Q: The target is the bacterial Veg protein, with this sequence: MPTTIAQIKEKMEDQIGSKITLVAQTGRKRQTEHTGVLSELYPAVFVVDLEDADHSFDRVSYSYTDILTHTVEVEFL

The starting nanobody, numbered sequentially along its chain, is: QVQLVESGGGLVQAGGSLRLSCAASGRTSSINAMGWFRQAPGKERESVAAIIFSYGRTHYADSVKGRFTISRDNSKNTVYLQMNSLKPEDTAVYYCAAAEINVGSKPGLYDYWGQGTQVTVSS

Folding the sequences together gives this model.
């Protein structure tokens, strides 16, 4: 069965409150890695409370489509 | 639809090595992670190792760190588990699993499963 936005959201529902890794491609062989907590799921977006040691604690959101397109990589630990 | 086939299991003496292979076929372009799990008789299935394709990150169970290495063939939909310094405690059926999202150790998030291959480590 192919992965859909609904399947991504369903898989994430059991992971609310869990620590995750966000990885973004920022250029040629460059990756930035952030850790955070998956805090909320909304119909079209999910929210992560970032906890990176080098940055202020931030609250960010991404669409579920961002996972499908690899615009943002989310590791479920 | 993805099919996973494990190979390379067998009987080996403690301290020895084995290399497991898992070949994926079908609609494999949607696969973003593959991993190995194992289940010993009377025990729960446990995570061993995983590789996330999009950026090559690997995860290992503490019990196998330094001894096992997961890798991927760049030209094929195949992952390998190189198992070195094998111990009797490593005896289990080893399962390959694949996911369309980036998953480390959580089996409930893996979408496809192989049939398993037996690894037996004698003392």
């Amino acid at each position: 069965m192919p992965t859909t936005i609904a399947q991504i959201k369903e898989k994430m529902e059991d992971q609310i409150g869990s620590k995750i890794t966000l990885v973004a491609q920022t250029g040629r062989k460059r990756q930035t890695e952030h850790t955070g907590v998956l805090s909320e799921l909304y119909p079209a977006v999910f929210v992560v409370d970032l906890e990176d040691a080098d940055h202020s604690f931030d609250r960010v959101s991404y669409s579920y489509t961002d996972i499908l397109t690899h615009t943002v990589e989310v590791e479920f630990l | 639809q993805v099919q996973l086939v494990e190979s390379g299991g067998g009987l080996v003496q403690a301290g020895g090595s084995l290399r497991l292979s898992c070949a994926a076929s079908g609609r494999t372009s949607s696969i973003n992670a593959m991993g190995w799990f194992r289940q010993a008789p009377g025990k729960e299935r446990e995570s061993v190792a995983a590789i996330i394709f999009s950026y090559g990150r690997t995860h290992y169970a503490d019990s196998v760190k330094g001894r096992f290495t997961i890798s991927r063939d760049n030209s094929k939909n195949t992952v390998y588990l190189q198992m070195n310094s094998l111990k009797p405690e490593d005896t289990a059926v080893y399962y390959c699993a694949a996911a369309e999202i980036n998953v480390g150790s959580k089996p409930g998030l893996y979408d496809y499963w192989g049939q398993g291959t037996q690894v037996t480590v004698s003392s």

All structures and binding effects here are computed, and only experiments could confirm them.

What does I52L/E100D do to the nanobody?

A: This variant is expected to be a weaker binder than the starting design. The binder's Ile52, in CDR2, only grazes the target's Glu75, while Glu100, in CDR3, lies against the target's Pro2 and Thr3 and hydrogen-bonds to Thr3. The shorter aspartate may struggle to reach, but the variant's placement is uncertain and the two changes cannot be separated.

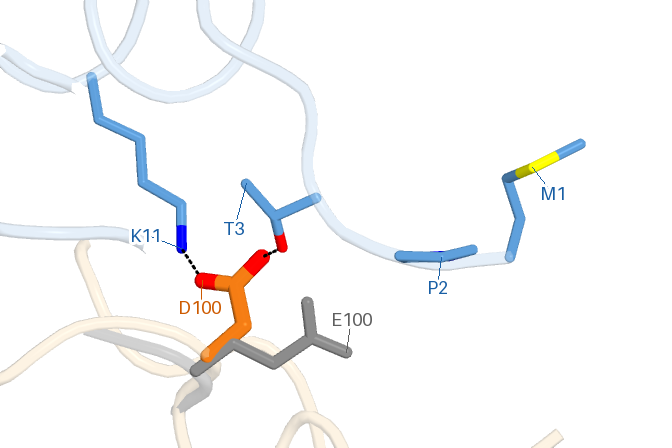
E100D near the target's Met1, Pro2 and Thr3, with the old side chain gray, the new one orange and target residues blue. Dashes in these pictures mark polar contacts in a single prediction; only those that persist from model to model count as bonds in the text.

Q: What about S54F/Y55K, both in CDR2?

A: A much weaker binder is expected. Ser54 hydrogen-bonds to the target's Glu73, and Tyr55 covers its Val23, Gln31 and Glu73. Phenylalanine has no hydroxyl to offer and lysine no flat ring, so either could hurt, though no reliable binding arrangement emerges.

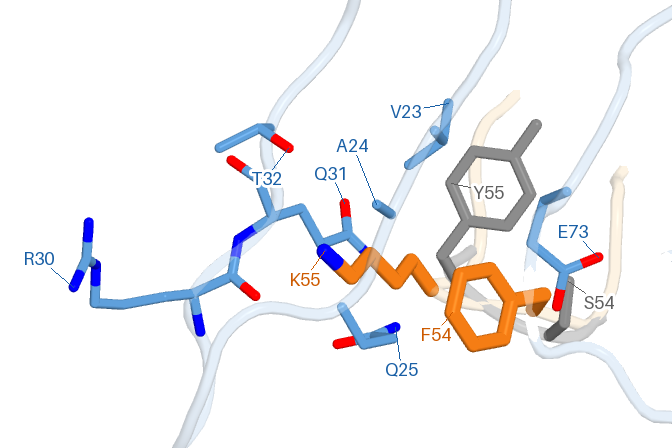
S54F/Y55K laid onto the earlier design's pose, near the target's Val23, Gln31 and Glu73.

Q: And Y112P, at the end of CDR3?

A: The expectation is a weaker binder. Tyr112 hydrogen-bonds to the backbone of the target's Met1. Proline cannot donate a hydrogen bond and may also bend the loop, but where this variant sits is unclear.

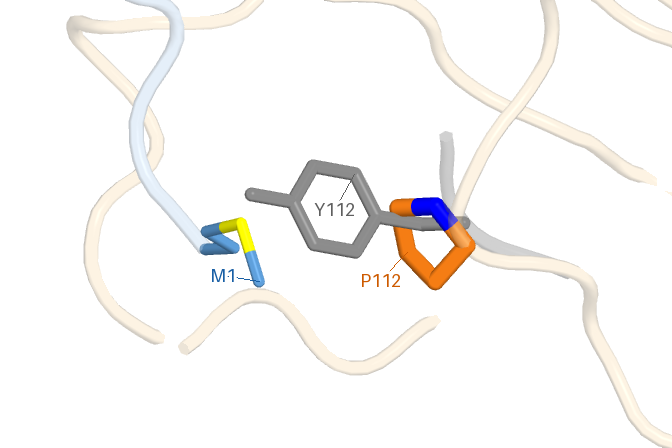
Y112P laid onto the earlier design's pose, beside the target's Met1.

Q: How does R27Y/D111H fare?

A: It is expected to be a weaker binder. Arg27, in CDR1, just brushes the target's Pro2, whereas Asp111, in CDR3, forms a salt bridge with its Lys11. Losing that negative charge is a plausible cause, although the pose is uncertain and R27Y may contribute.

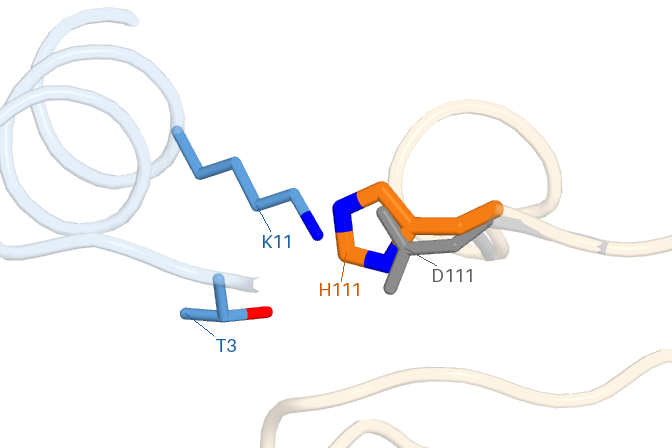
D111H laid onto the earlier design's pose, near the target's Thr3 and Lys11.

Q: What happens with L109F, in CDR3?

A: Predicted binding is about the same, so the starting sequence remains the working design. Like leucine, phenylalanine nestles against the target's Lys11, Gln15 and Phe76 and hydrogen-bonds to Lys11 through its backbone. Elsewhere, the binder's Tyr55 gains contact with the target's Gln25 as Lys106 loses packing against the target's Gln15. The site seems to accept a larger hydrophobic group without rewarding it.

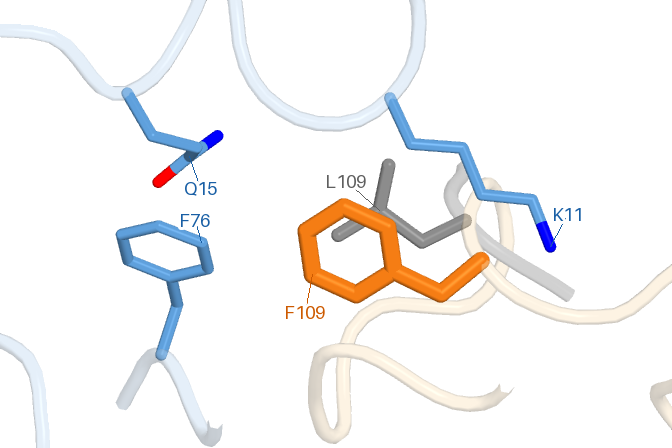
L109F among the target's Lys11, Gln15 and Phe76.

Q: What does R57T/E100K give?

A: It is expected to be a far weaker binder. Arg57, in CDR2, forms salt bridges with the target's Glu33 and Glu75, which neutral threonine cannot replace. E100K also reverses the charge of the residue bonded to the target's Thr3. With no dependable pose, the blame cannot be divided.

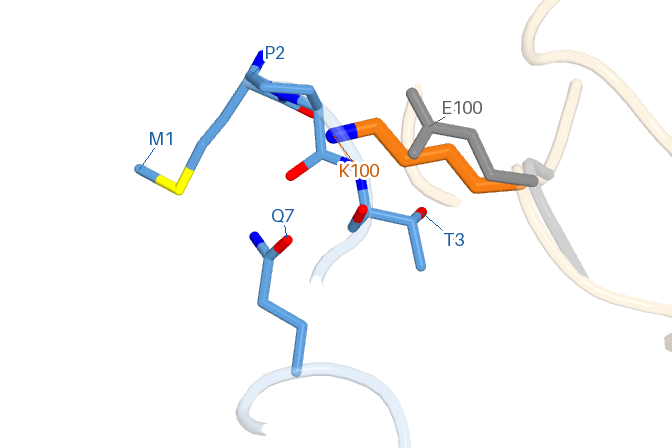
E100K laid onto the earlier design's pose, near the target's Pro2, Thr3 and Gln7.

Q: What if the change is L109P?

A: A weaker binder is the prediction. Leucine lies against the target's Lys11, Gln15 and Phe76, with a backbone hydrogen bond to Lys11. Proline reaches less far and restricts the backbone, which could disturb both kinds of contact, though its own contacts are unresolved.

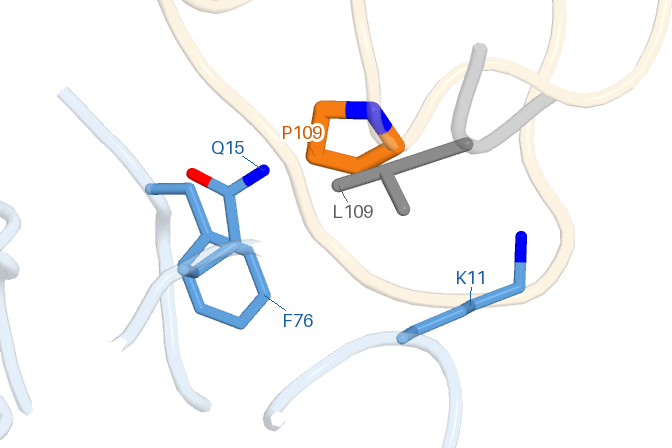
L109P beside the target's Lys11, Gln15 and Phe76.

Q: And R57P/L109F together?

A: The pair is expected to make a weaker binder, and its position on the target is uncertain. Since L109F alone makes little difference, R57P is the likely cause. Proline gives up the salt bridges to the target's Glu33 and Glu75 and may distort CDR2.

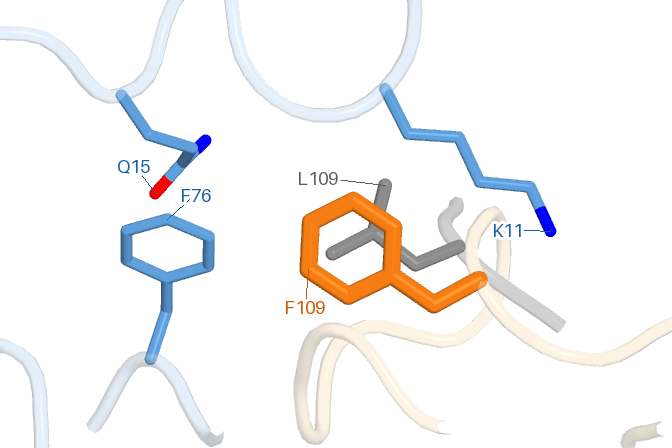
L109F, from the R57P/L109F variant, near the target's Lys11, Gln15 and Phe76.

Q: How about I101L/L109G, both in CDR3?

A: This one is expected to be a weaker binder. Ile101 rests against Ile8 and Lys11 on a target helix, and leucine branches differently. Glycine removes the side chain that meets the target's Phe76. Either could loosen the hydrophobic fit, but the model settles on no clear arrangement.

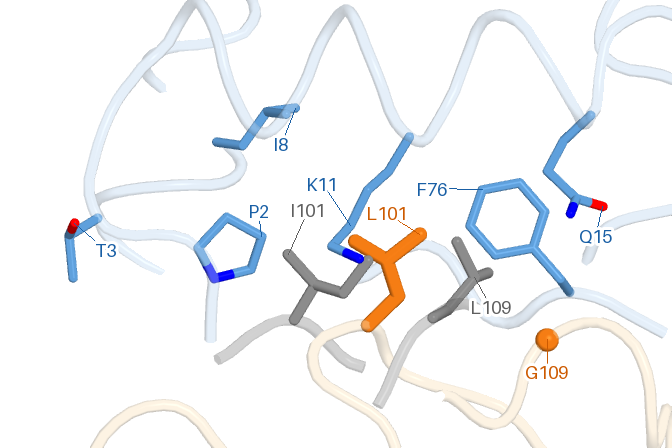
I101L/L109G near the target's Ile8, Lys11, Gln15 and Phe76.

Q: What does N102G do in the same loop?

A: It is expected to be a stronger binder and becomes the working design. Asn102 leans against the target's Glu75, while glycine only skims Val74 and Phe76. The gains come next door: the binder's Val103 forms a backbone-to-backbone hydrogen bond with the target's Val74, and Ile101 adds packing against the target's Thr3 and a backbone hydrogen bond to Lys11.

Glycine's small size and flexibility probably let the loop settle along the target's strand. That appears to outweigh the binder's Lys106 losing the target's Gln15, and Glu100 losing Pro2.

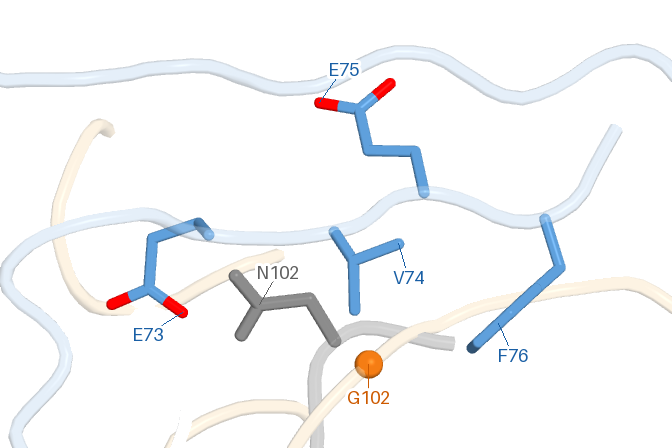
N102G alongside the target's Glu73, Val74, Glu75 and Phe76.

Q: With Gly102 in place, what does I52H do?

A: Relative to the working design, a weaker binder is expected. Isoleucine hardly reaches the target's Glu75, whereas histidine presses against Glu73 and hydrogen-bonds to it. The binder's Glu100 loses packing against the target's Thr3, but the contacts do not clearly explain the decline. An added hydrogen bond is no guarantee of improvement.

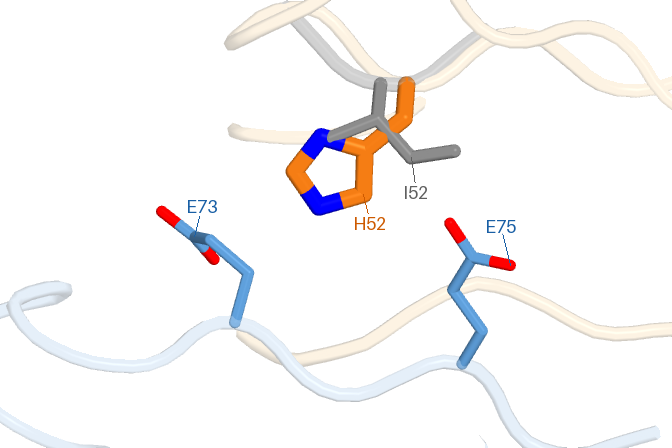
I52H near the target's Glu73 and Glu75.

Q: And L109E?

A: That variant is expected to be a weaker binder. Glutamate keeps leucine's backbone hydrogen bond to the target's Lys11 and its contact with Phe76, but forms no salt bridge. Among other shifts, the binder's Glu100 loses part of its hold on the target's Thr3. A charge beside Phe76's nonpolar ring is probably a poor match.

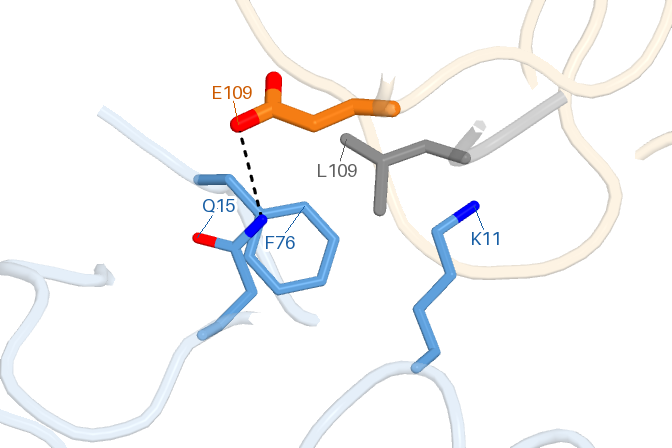
L109E near the target's Lys11, Gln15 and Phe76.

Q: What comes of R57G/L109M?

A: The prediction is a much weaker binder. Gly57 makes no lasting contact, so the salt bridges to the target's Glu33 and Glu75 disappear. Methionine preserves leucine's contacts and adds packing against the target's Lys11. This points toward the missing arginine, although neither change appears alone.

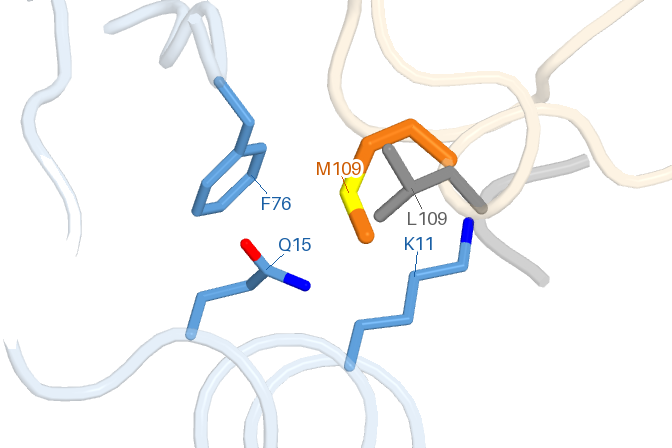
L109M, from the R57G/L109M variant, among the target's Lys11, Gln15 and Phe76.

Q: How does N32K/E100D compare?

A: It is expected to be a weaker binder than the working design. In CDR1, Lys32 retains asparagine's contact with the target's His70 but loses its hydrogen bond to Glu73. Asp100 still hydrogen-bonds to the target's Thr3, but drops glutamate's packing there and its bonds to Thr3's backbone and to His70. The neighboring Ile101 loses contacts too. Aspartate may be too short, though Lys32 could share responsibility.

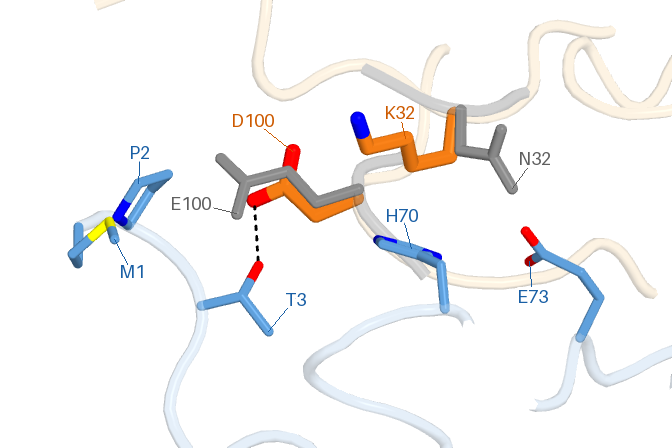
N32K/E100D near the target's Thr3, His70 and Glu73.

Q: What about Y55K/I101R?

A: A far weaker binder is expected, with no trustworthy pose. In the working design, Tyr55 lies over the target's Val23, Glu73 and Glu75 and hydrogen-bonds to Glu75. Ile101 fits among the target's Thr3, Ile8, Lys11 and Ile67. Both changes put a flexible, positive side chain against partly hydrophobic surface, and arginine may also be repelled by Lys11.

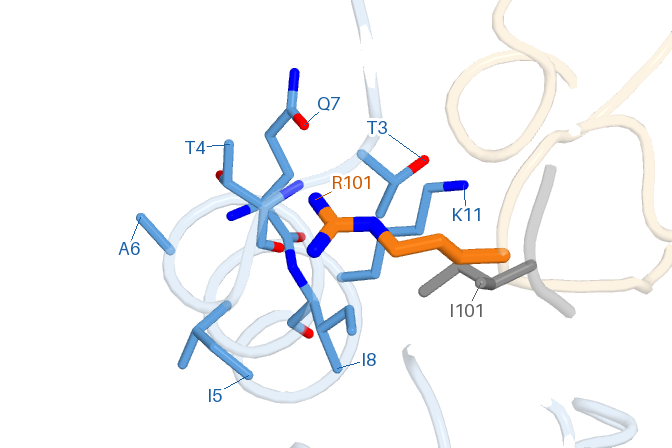
I101R laid onto the earlier design's pose, near the target's Thr3, Ile8 and Lys11.

Q: What does S54H do by itself?

A: It is expected to yield a weaker binder. Serine's hydrogen bond to the target's Glu73 gives way to histidine resting against His70. The binder's adjacent Tyr55 loses its hold on the target's Glu75 and bonds to His70's backbone, suggesting that the larger residue nudges CDR2 out of position.

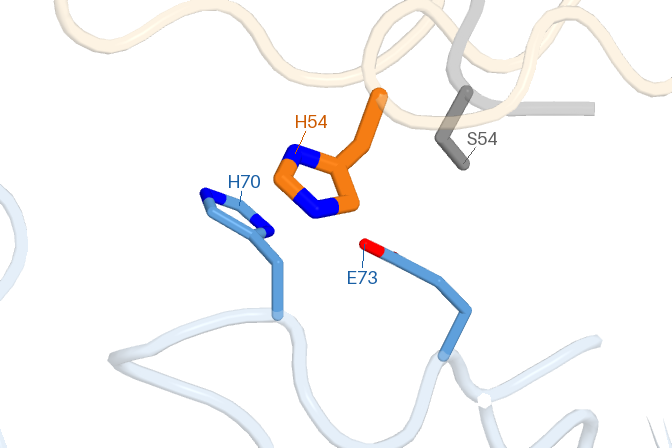
S54H beside the target's His70 and Glu73.

Q: And Y55S?

A: Here the expected result is a weaker binder. Tyrosine spans the target's Val23, Glu73 and Glu75, while serine merely grazes Gln31. The binder's Arg57 picks up contact with Val23, apparently not enough to compensate. A hydroxyl seems insufficient without the ring that supplies reach and surface.

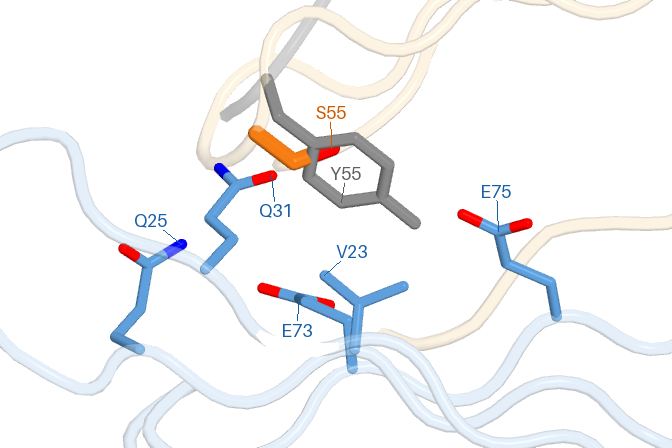
Y55S near the target's Val23, Gln31, Glu73 and Glu75.

Q: What happens with N32F/S105T?

A: This variant is expected to be a much stronger binder and becomes the working design. Phe32 lies against the target's Glu73, replacing asparagine's hydrogen bond there and its contact with His70. In CDR3, Thr105, like serine, only brushes the target's Phe76 and Leu77. The binder's Lys106 gains a hydrogen bond to the backbone of the target's Asp14, while Ser54's bond to Glu73 and Ile101's to Lys11 are lost.

The ring may bury more surface, and threonine may steady the loop. Neither can be credited separately, and the contacts do not fully explain so large a gain.

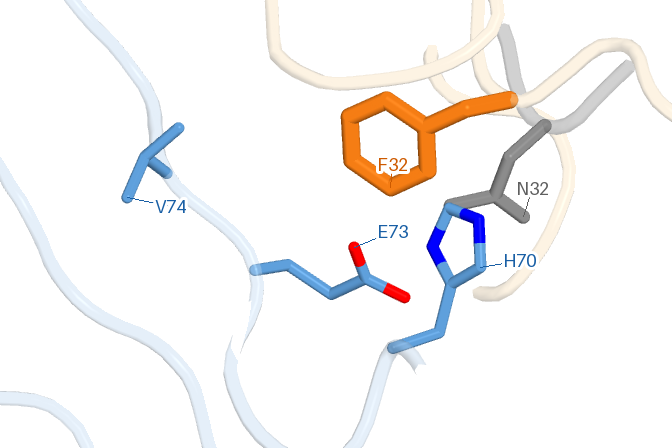
N32F near the target's His70, Glu73 and Val74.

Q: Which design is best overall?

A: The one carrying N32F/N102G/S105T, which is expected to be a far stronger binder than the start and has a confidently modelled interface. Its sequence is: QVQLVESGGGLVQAGGSLRLSCAASGRTSSIFAMGWFRQAPGKERESVAAIIFSYGRTHYADSVKGRFTISRDNSKNTVYLQMNSLKPEDTAVYYCAAAEIGVGTKPGLYDYWGQGTQVTVSS

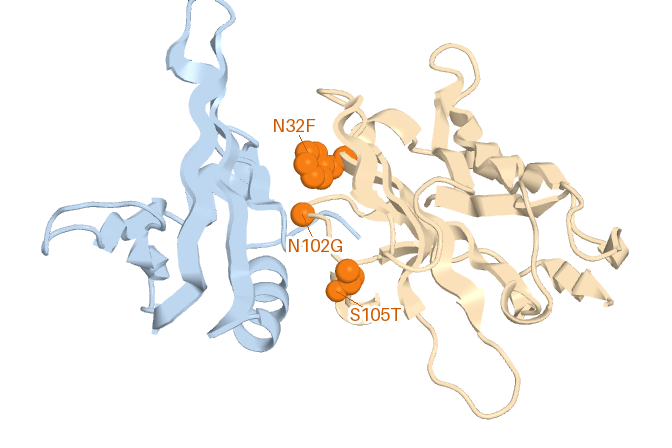
The final complex, with the target pale blue, the binder pale orange and side chains that differ from the start as orange spheres.

Q: What does this target want from a binder?

A: On the target's acidic strands, the predictions favor the binder's Arg57 pairing with Glu33 and Glu75, Tyr55 spreading over Val23, Gln31, Glu73 and Glu75, and His59 hydrogen-bonding to Glu75. They also favor Phe32 against the target's Glu73, though only as seen together with Thr105.

In CDR3, they favor glycine at 102, with Val103's backbone bonding to the target's Val74 and Phe76. Hydrophobic side chains suit position 101, where isoleucine meets the target's Ile8 and Ile67, and position 109, where leucine or phenylalanine meets Phe76. The binder's Glu100 supplies a hydrogen bond to the target's Thr3, and Asp111 a negative partner for Lys11.

The predictions disfavor histidine at binder position 52, bulk at 54, losing the ring at 55, proline at 109 or 112, and glutamate at 109. Every variant replacing Arg57, Glu100, Ile101 or Asp111 also fares worse, though always alongside another change, so these residues look worth keeping.